Researcher: What surface of the target does the binder cover?

Modeller: The target is a two-component system response regulator from Micrococcales, possibly just one domain of it. The binder, a nanobody, covers a largely hydrophobic helix face with acidic residues along one edge, plus the loop leading into it. None of these binders has been made or tested, so structures and outcomes alike are computed.

Researcher: Here are the sequences, numbered sequentially rather than by an antibody scheme.

Target: MADREVELTAREFALLEAFVEHPEQVLSREQLLGMVWDMDFDPGSNVVDVFVRSLRSKIGSERIVTVRGVGYRLRG

Starting nanobody: QVQLVESGGGLVQAGGSLRLSCAASGRTDGIIIMGWFRQAPGKERESVAAIIPSSGITHYADSVKGRFTISRDNSKNTVYLQMNSLKPEDTAVYYCAAKSLDNTGPGRDSYYWGQGTQVTVSS

Structure prediction before any mutation:
Amino acid sequence: MADREVELTAREFALLEAFVEHPEQVLSREQLLGMVWDMDFDPGSNVVDVFVRSLRSKIGSERIVTVRGVGYRLRG
Amino acid sequence: QVQLVESGGGLVQAGGSLRLSCAASGRTDGIIIMGWFRQAPGKERESVAAIIPSSGITHYADSVKGRFTISRDNSKNTVYLQMNSLKPEDTAVYYCAAKSLDNTGPGRDSYYWGQGTQVTVSS
Repeated sequence: MADREVELTAREFALLEAFVEHPEQVLSREQLLGMVWDMDFDPGSNVVDVFVRSLRSKIGSERIVTVRGVGYRLRG
Repeated sequence: QVQLVESGGGLVQAGGSLRLSCAASGRTDGIIIMGWFRQAPGKERESVAAIIPSSGITHYADSVKGRFTISRDNSKNTVYLQMNSLKPEDTAVYYCAAKSLDNTGPGRDSYYWGQGTQVTVSS
């Protein structure tokens, strides 16, 4: 909280980029896999959830909203 | 349309510093990401650093972490790249790039690009 500068890893930044490109939109795990990982990734790995958790820890958990049953959205 | 103009490149000895600037003009109110890419002879263009102007959130390539700092001055629609402890392998043409909501799309095709500025680091 005292340090306002946040630095993200390449994958975390790509995830945030996907969100900022789609303001106010709920993005599904499938959409995020395609946008950030650009591949038919193993859906059992929960990689999107892992990186959302990592991103939340760095930019604030309130900034990314879980929309149950649908996906995730960046809070405006 | 967004136009980007880089400045600050030049020749510098290893261990030295340079500060690059990139001023954005045109329809800048939709810009969501600004950053720097570089292309060395015989290599593909690679990301160096990026910033989200509204929040100040940044990302750096591993090869420049701790040496380069990206910053912005939103009042001037300008981003800067402070390059310290320069090495010969940092020699490249540095390009400013911006992503705007008015030009969304996959990958680098959705970025506006500057003309590039040469940075040369001699040993």

Each trial is compared with the best design so far, the reference. What happens with tryptophan in place of the binder's Ile51, isoleucine in place of Leu101 and alanine in place of Tyr111?

Modeller: Ile51 grazes the target's Phe13, Leu101 rests on its Pro23, and Tyr111 hydrogen-bonds to its Glu17. The variant is inferior by the score and cannot be placed reliably. Alanine cannot make that hydrogen bond, but any of the edits could be responsible.

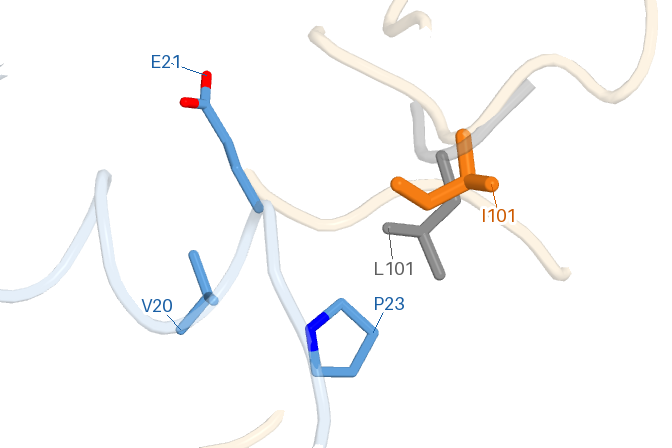
Isoleucine (orange) in place of Leu101 (gray), overlaid on the reference pose near the target's Val20, Glu21 and Pro23 (blue). In every panel, a dashed line is a polar contact in that particular model; a bond that most other predictions lack is treated as absent in the text.

Researcher: And isoleucine in place of the binder's His59?

Modeller: This CDR2 histidine hydrogen-bonds to the backbone of the target's Leu8 and touches Ala10 and Phe13. Predicted affinity decreases, and the pose becomes uncertain. Isoleucine's side chain cannot hydrogen-bond, which may leave that backbone without a partner.

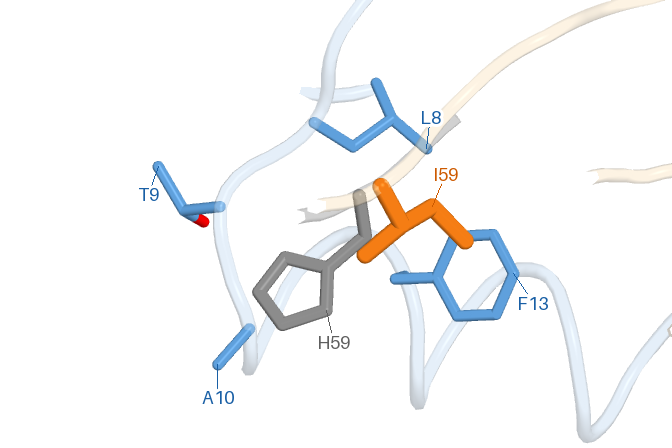
Isoleucine in place of His59, overlaid beside the target's Leu8, Thr9, Ala10 and Phe13.

Researcher: What about leucine in place of Ile33, in CDR1?

Modeller: Ile33 lies against the target's Phe13, Glu17 and Val20. The edit is predicted to destabilize the complex. No dependable pose emerges, so contacts cannot explain why so small a change matters here.

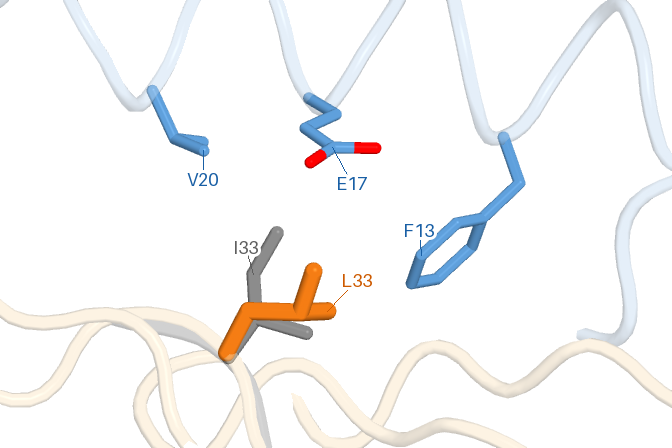
Leucine in place of Ile33, overlaid beside the target's Phe13, Glu17 and Val20.

Researcher: And histidine in place of Ile33?

Modeller: Starting from those same contacts, this variant is less likely to bind, by the model. Its position is again unresolved. A polar ring may be a poor neighbour for the target's Phe13 and Val20.

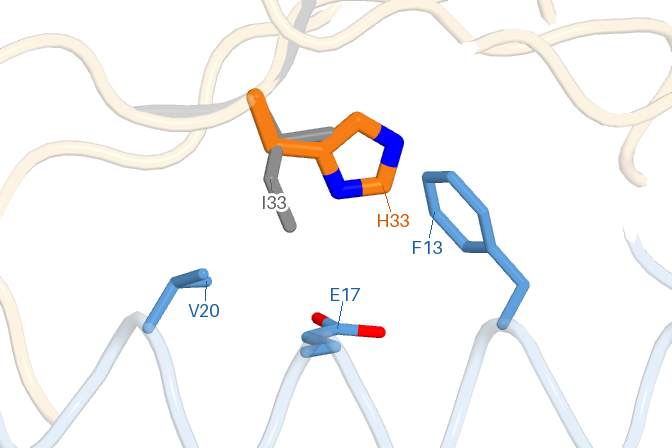
Histidine in place of Ile33, overlaid beside the target's Phe13, Glu17 and Val20.

Researcher: Next door, what does tryptophan in place of Ile32 do?

Modeller: Ile32 touches the target's Val20 and Glu21. The modelled interface deteriorates, with no trustworthy pose. The double ring may be too large for this spot.

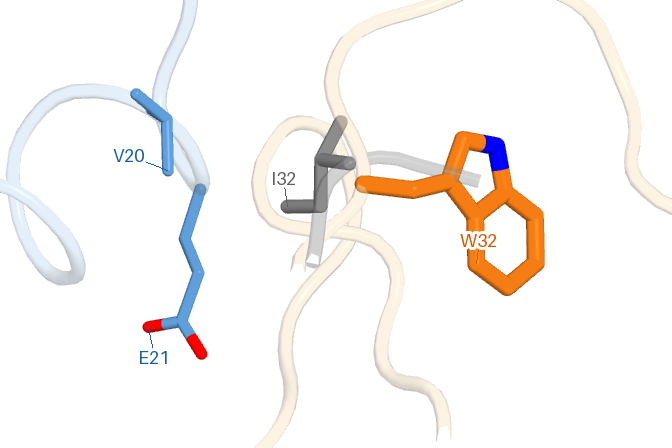
Tryptophan in place of Ile32, overlaid beside the target's Val20 and Glu21.

Researcher: How about methionine in place of Ile52, in CDR2?

Modeller: Ile52 sits on the target's Phe13 and Leu16. Predicted affinity increases, and this becomes the reference. Met52 keeps both contacts and reaches Glu17 and Val20, although the binder's Leu101 leaves the target's Pro23. A longer, flexible chain probably follows the helix face more closely.

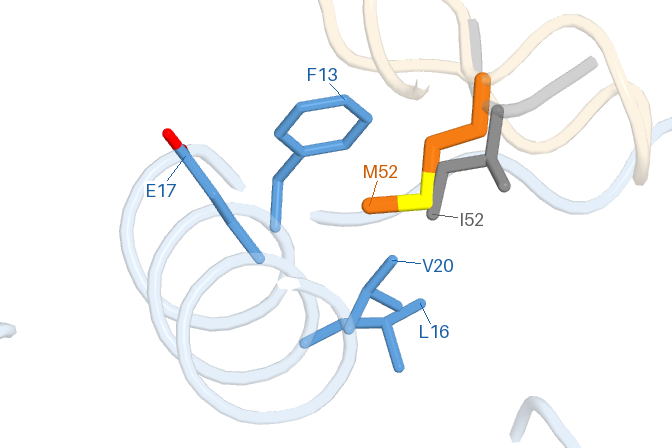
Methionine in place of Ile52, with the target's Phe13, Leu16, Glu17 and Val20.

Researcher: What follows from histidine in place of Ile32?

Modeller: The isoleucine offers only nonpolar contact to the target's Val20 and Glu21. Histidine is superior by the score and is carried forward. It touches both and adds a hydrogen bond to Glu21, plausibly the source of the gain. That comes despite Met52 losing the target's Val20 and Tyr111 losing its bond to Glu17.

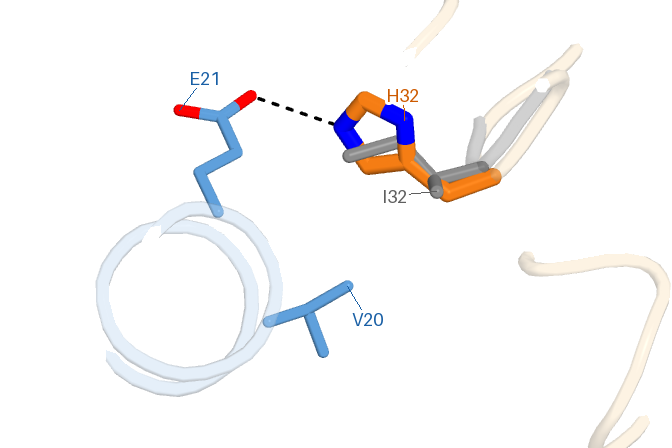
Histidine in place of Ile32, with the target's Val20 and Glu21.

Researcher: And arginine in place of Lys99, in CDR3?

Modeller: Lys99 forms salt bridges with the target's Glu17 and Glu21. The modelled interface deteriorates. Arginine keeps both bridges and leans on Glu17, but the binder's Thr58 loses a hydrogen bond to the backbone of the target's Val6. The bulkier group may shift the binder, so charge alone seems insufficient.

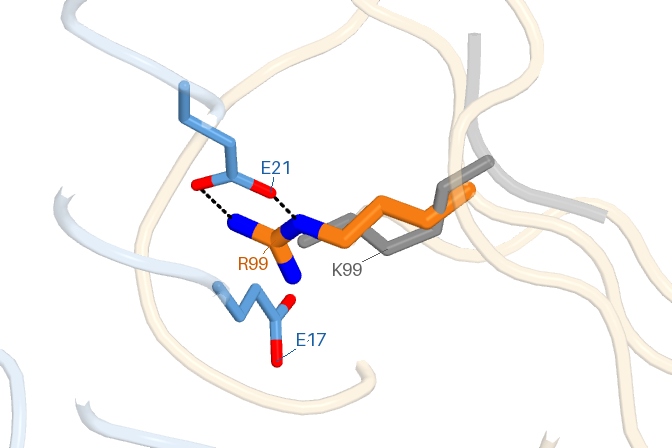
Arginine in place of Lys99, with the target's Glu17 and Glu21.

Researcher: What about leucine in place of Ile51 together with tyrosine in place of Lys99?

Modeller: Ile51 only brushes the target's Phe13, while Lys99 pairs with both glutamates. Predicted affinity decreases sharply, and no pose is convincing. Removing the positive charge is the likelier cause, though it is not isolated.

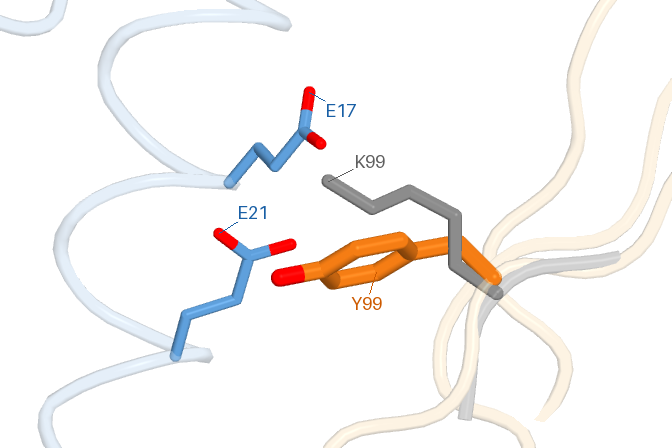
Tyrosine in place of Lys99, overlaid beside the target's Glu17 and Glu21.

Researcher: Consider threonine in place of Ser55, serine in place of Ile57 and proline in place of Leu101.

Modeller: Ser55 skims the target's Asp3 and Arg4. Ile57 nestles among its Val6, Leu8, Phe13 and Leu16, and Leu101 now touches its Glu21. This variant is far less likely to bind, by the model, and has no reliable placement. Serine may leave the hydrophobic cluster uncovered, or proline may distort CDR3.

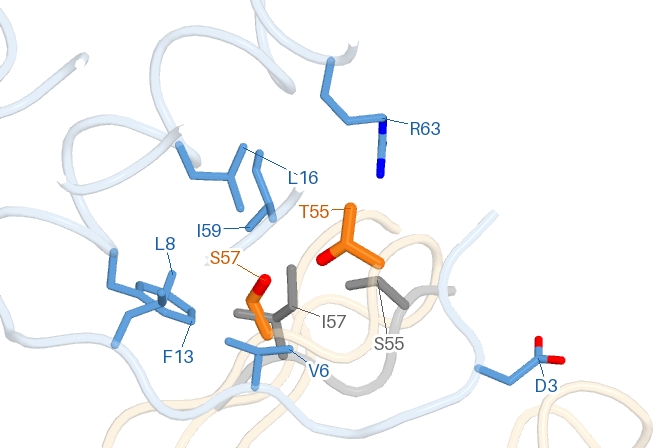
Serine in place of Ile57 and threonine in place of Ser55, with target residues including Asp3, Val6, Leu8, Phe13 and Leu16.

Researcher: And isoleucine in place of His32, with threonine in place of Ser55?

Modeller: His32 touches the target's Val20 and hydrogen-bonds to Glu21, while Ser55 makes only marginal contact. The pair is inferior by the score. Ile32 touches both residues without the bond, Thr55 finds no steady partner, and Met52 regains the target's Val20. The result fits the earlier preference for a hydrogen bond at position 32, although threonine may contribute.

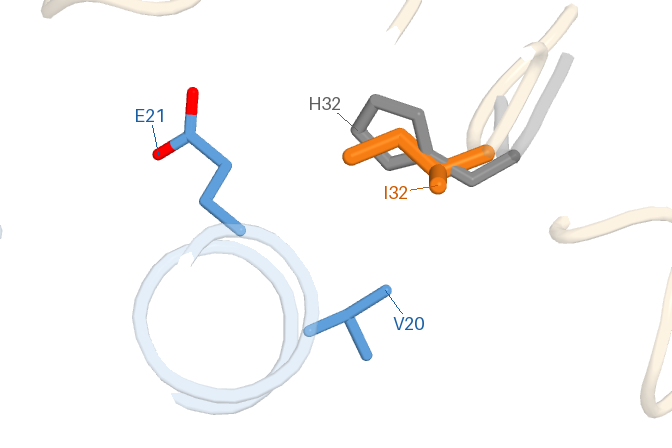
Isoleucine in place of His32, with the target's Val20 and Glu21.

Researcher: What of isoleucine in place of His32, isoleucine in place of Met52 and serine in place of Ile57?

Modeller: His32 bonds to the target's Glu21, Met52 covers Phe13, Leu16 and Glu17, and Ile57 occupies the cluster around Leu8. These edits are predicted to destabilize the complex greatly, leaving the pose unresolved. They undo both gains, and otherwise only Ser57 differs from the start, which casts suspicion on a small polar residue there.

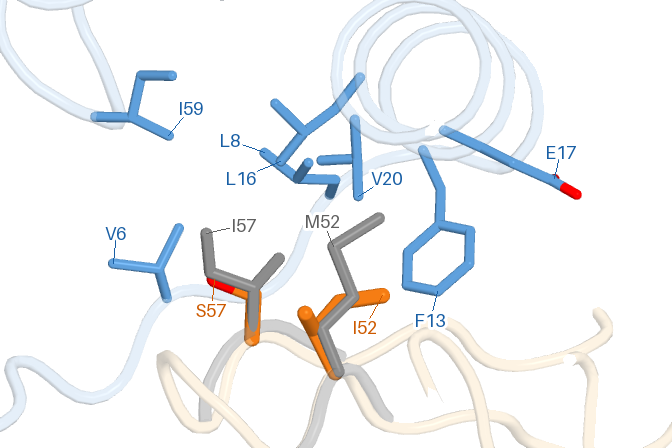
Serine in place of Ile57 and isoleucine in place of Met52, overlaid near the target's Val6, Leu8, Phe13, Leu16 and Glu17.

Researcher: How about tyrosine in place of Ser55 and valine in place of Ile57?

Modeller: Ser55 hardly reaches the target, whereas Ile57 meets its Val6, Leu8, Phe13 and Leu16. The modelled interface improves, giving a new reference. Tyr55 spreads over the target's Leu16, Val20, Arg63 and Leu74, while Val57 keeps Leu8 and Phe13. The binder's Gly56 gains a backbone hydrogen bond with the target's Val6. Its Thr58 loses a side-chain bond to Val6 but touches Glu5. The smaller valine may make room for the ring, though neither edit can be credited alone.

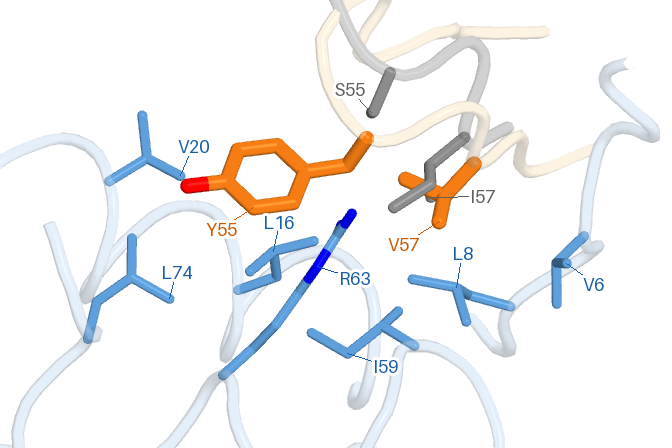
Valine in place of Ile57 and tyrosine in place of Ser55, with target residues including Leu8, Leu16, Val20, Arg63 and Leu74.

Researcher: What does leucine in place of Ile33 do in this background?

Modeller: Ile33 now touches the target's Phe13 and Glu17. Predicted affinity is about the same, and isoleucine stays. Leucine keeps both contacts, and the binder's His59 adds a hydrogen bond to the backbone of the target's Ala10. Since this edit hurt earlier, its effect apparently depends on the surrounding interface.

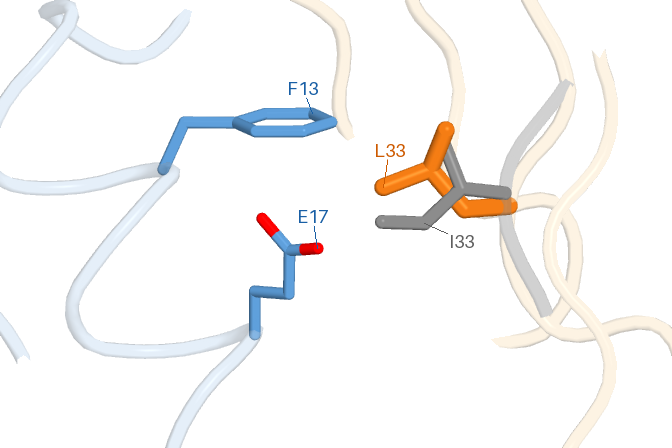
Leucine in place of Ile33, with the target's Phe13 and Glu17.

Researcher: And phenylalanine in place of His32, with isoleucine in place of Val57?

Modeller: His32 bonds to the target's Glu21, and Val57 touches its Leu8 and Phe13. The variant is far inferior by the score. Phe32 touches Val20 and Glu21 but cannot hydrogen-bond. Ile57 regains the target's Val6 and Leu16, and His59 gains contacts with its Thr9 and Ala10. However, Tyr55 loses the target's Leu16 and Leu74, and Gly56 loses its backbone bond. Crowding between binder positions 55 and 57, the missing Glu21 bond, or both could explain it.

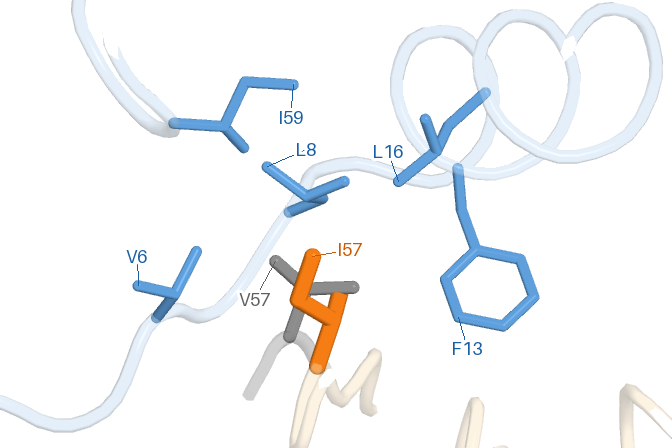
Isoleucine in place of Val57, with the target's Val6, Leu8, Phe13, Leu16 and Ile59.

Researcher: What about tyrosine in place of His32, leucine in place of Ala50 and valine in place of Thr58?

Modeller: His32 holds the target's Val20 and Glu21, and Ala50 touches its Phe13. Thr58 touches its Glu5 and pairs backbone to backbone with Val6 and Leu8. This combination is more likely to bind, by the model, and becomes the reference. Tyr32 preserves the Glu21 bond, Leu50 meets Phe13 with a larger side chain, and Val58 keeps the pairing while adding Glu7. His59 gains the target's Thr9, while Val57 loses Phe13 and Leu101 slips from Glu21. Fuller packing may help, but no edit is isolated.

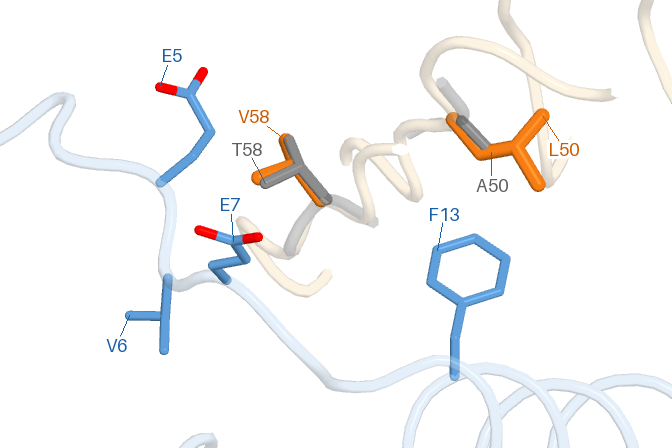
Valine in place of Thr58 and leucine in place of Ala50, with the target's Glu5, Val6, Glu7 and Phe13.

Researcher: And lysine in place of Ser54, asparagine in place of Tyr55 and isoleucine in place of Leu101?

Modeller: Ser54 grazes the target's Arg63, Tyr55 covers its Leu16, Val20, Arg63 and Leu74, and Leu101 skims its Val20 and Glu21. Predicted affinity decreases. Lys54 finds no lasting contact, Asn55 only brushes Leu16, and Ile101 touches Glu21. Val57 picks up the target's Phe13 and Leu16, but Gly56 loses its backbone bond. Losing the ring's broad coverage is the likeliest cause.

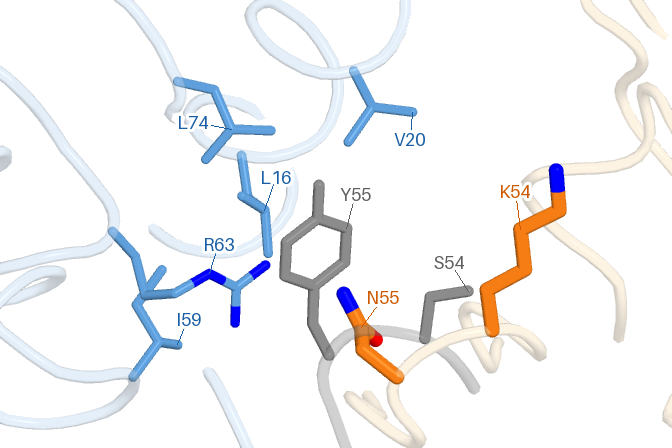
Asparagine in place of Tyr55 and lysine in place of Ser54, with the target's Leu16, Val20, Ile59, Arg63 and Leu74.

Researcher: Which design is best overall?

Modeller: The one carrying Tyr32, Leu50, Met52, Tyr55, Val57 and Val58. It is far superior to the start by the score, and its interface is predicted with confidence.

Final nanobody: QVQLVESGGGLVQAGGSLRLSCAASGRTDGIYIMGWFRQAPGKERESVALIMPSYGVVHYADSVKGRFTISRDNSKNTVYLQMNSLKPEDTAVYYCAAKSLDNTGPGRDSYYWGQGTQVTVSS

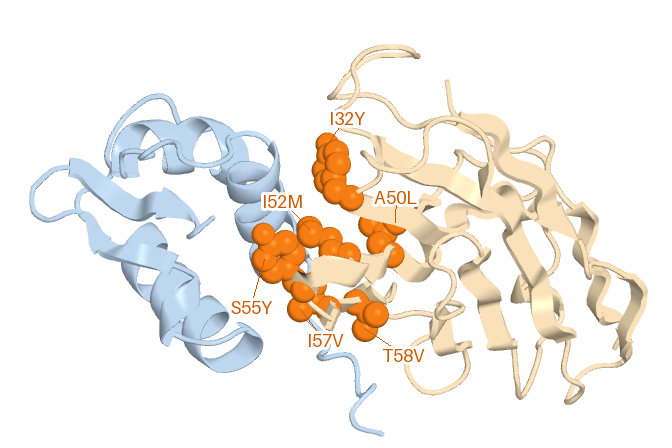
The final complex, with the target pale blue, the binder pale orange and side chains that differ from the start as orange spheres.

Researcher: So what does this target want from a binder?

Modeller: The predictions favor hydrophobic side chains at binder positions 33, 50 and 52 around the target's Phe13, with methionine also covering Leu16. They favor tyrosine at 55, reaching toward the target's Leu74, paired with a compact valine at 57.

The target's acidic edge suits Lys99 and a hydrogen-bonding histidine or tyrosine at 32. Along the target's loop, the favored design pairs the backbones of Gly56 and Val58 with Val6 and Leu8. It also keeps His59 for backbone hydrogen bonds, and framework Tyr60 and Lys65 beside the target's Glu7.

The predictions argue against tryptophan at 32, histidine at 33, isoleucine at 59 and even arginine at 99. On weaker evidence from combined edits, avoid phenylalanine at 32, serine at 57, an uncharged residue at 99, and isoleucine at 57 beside Tyr55.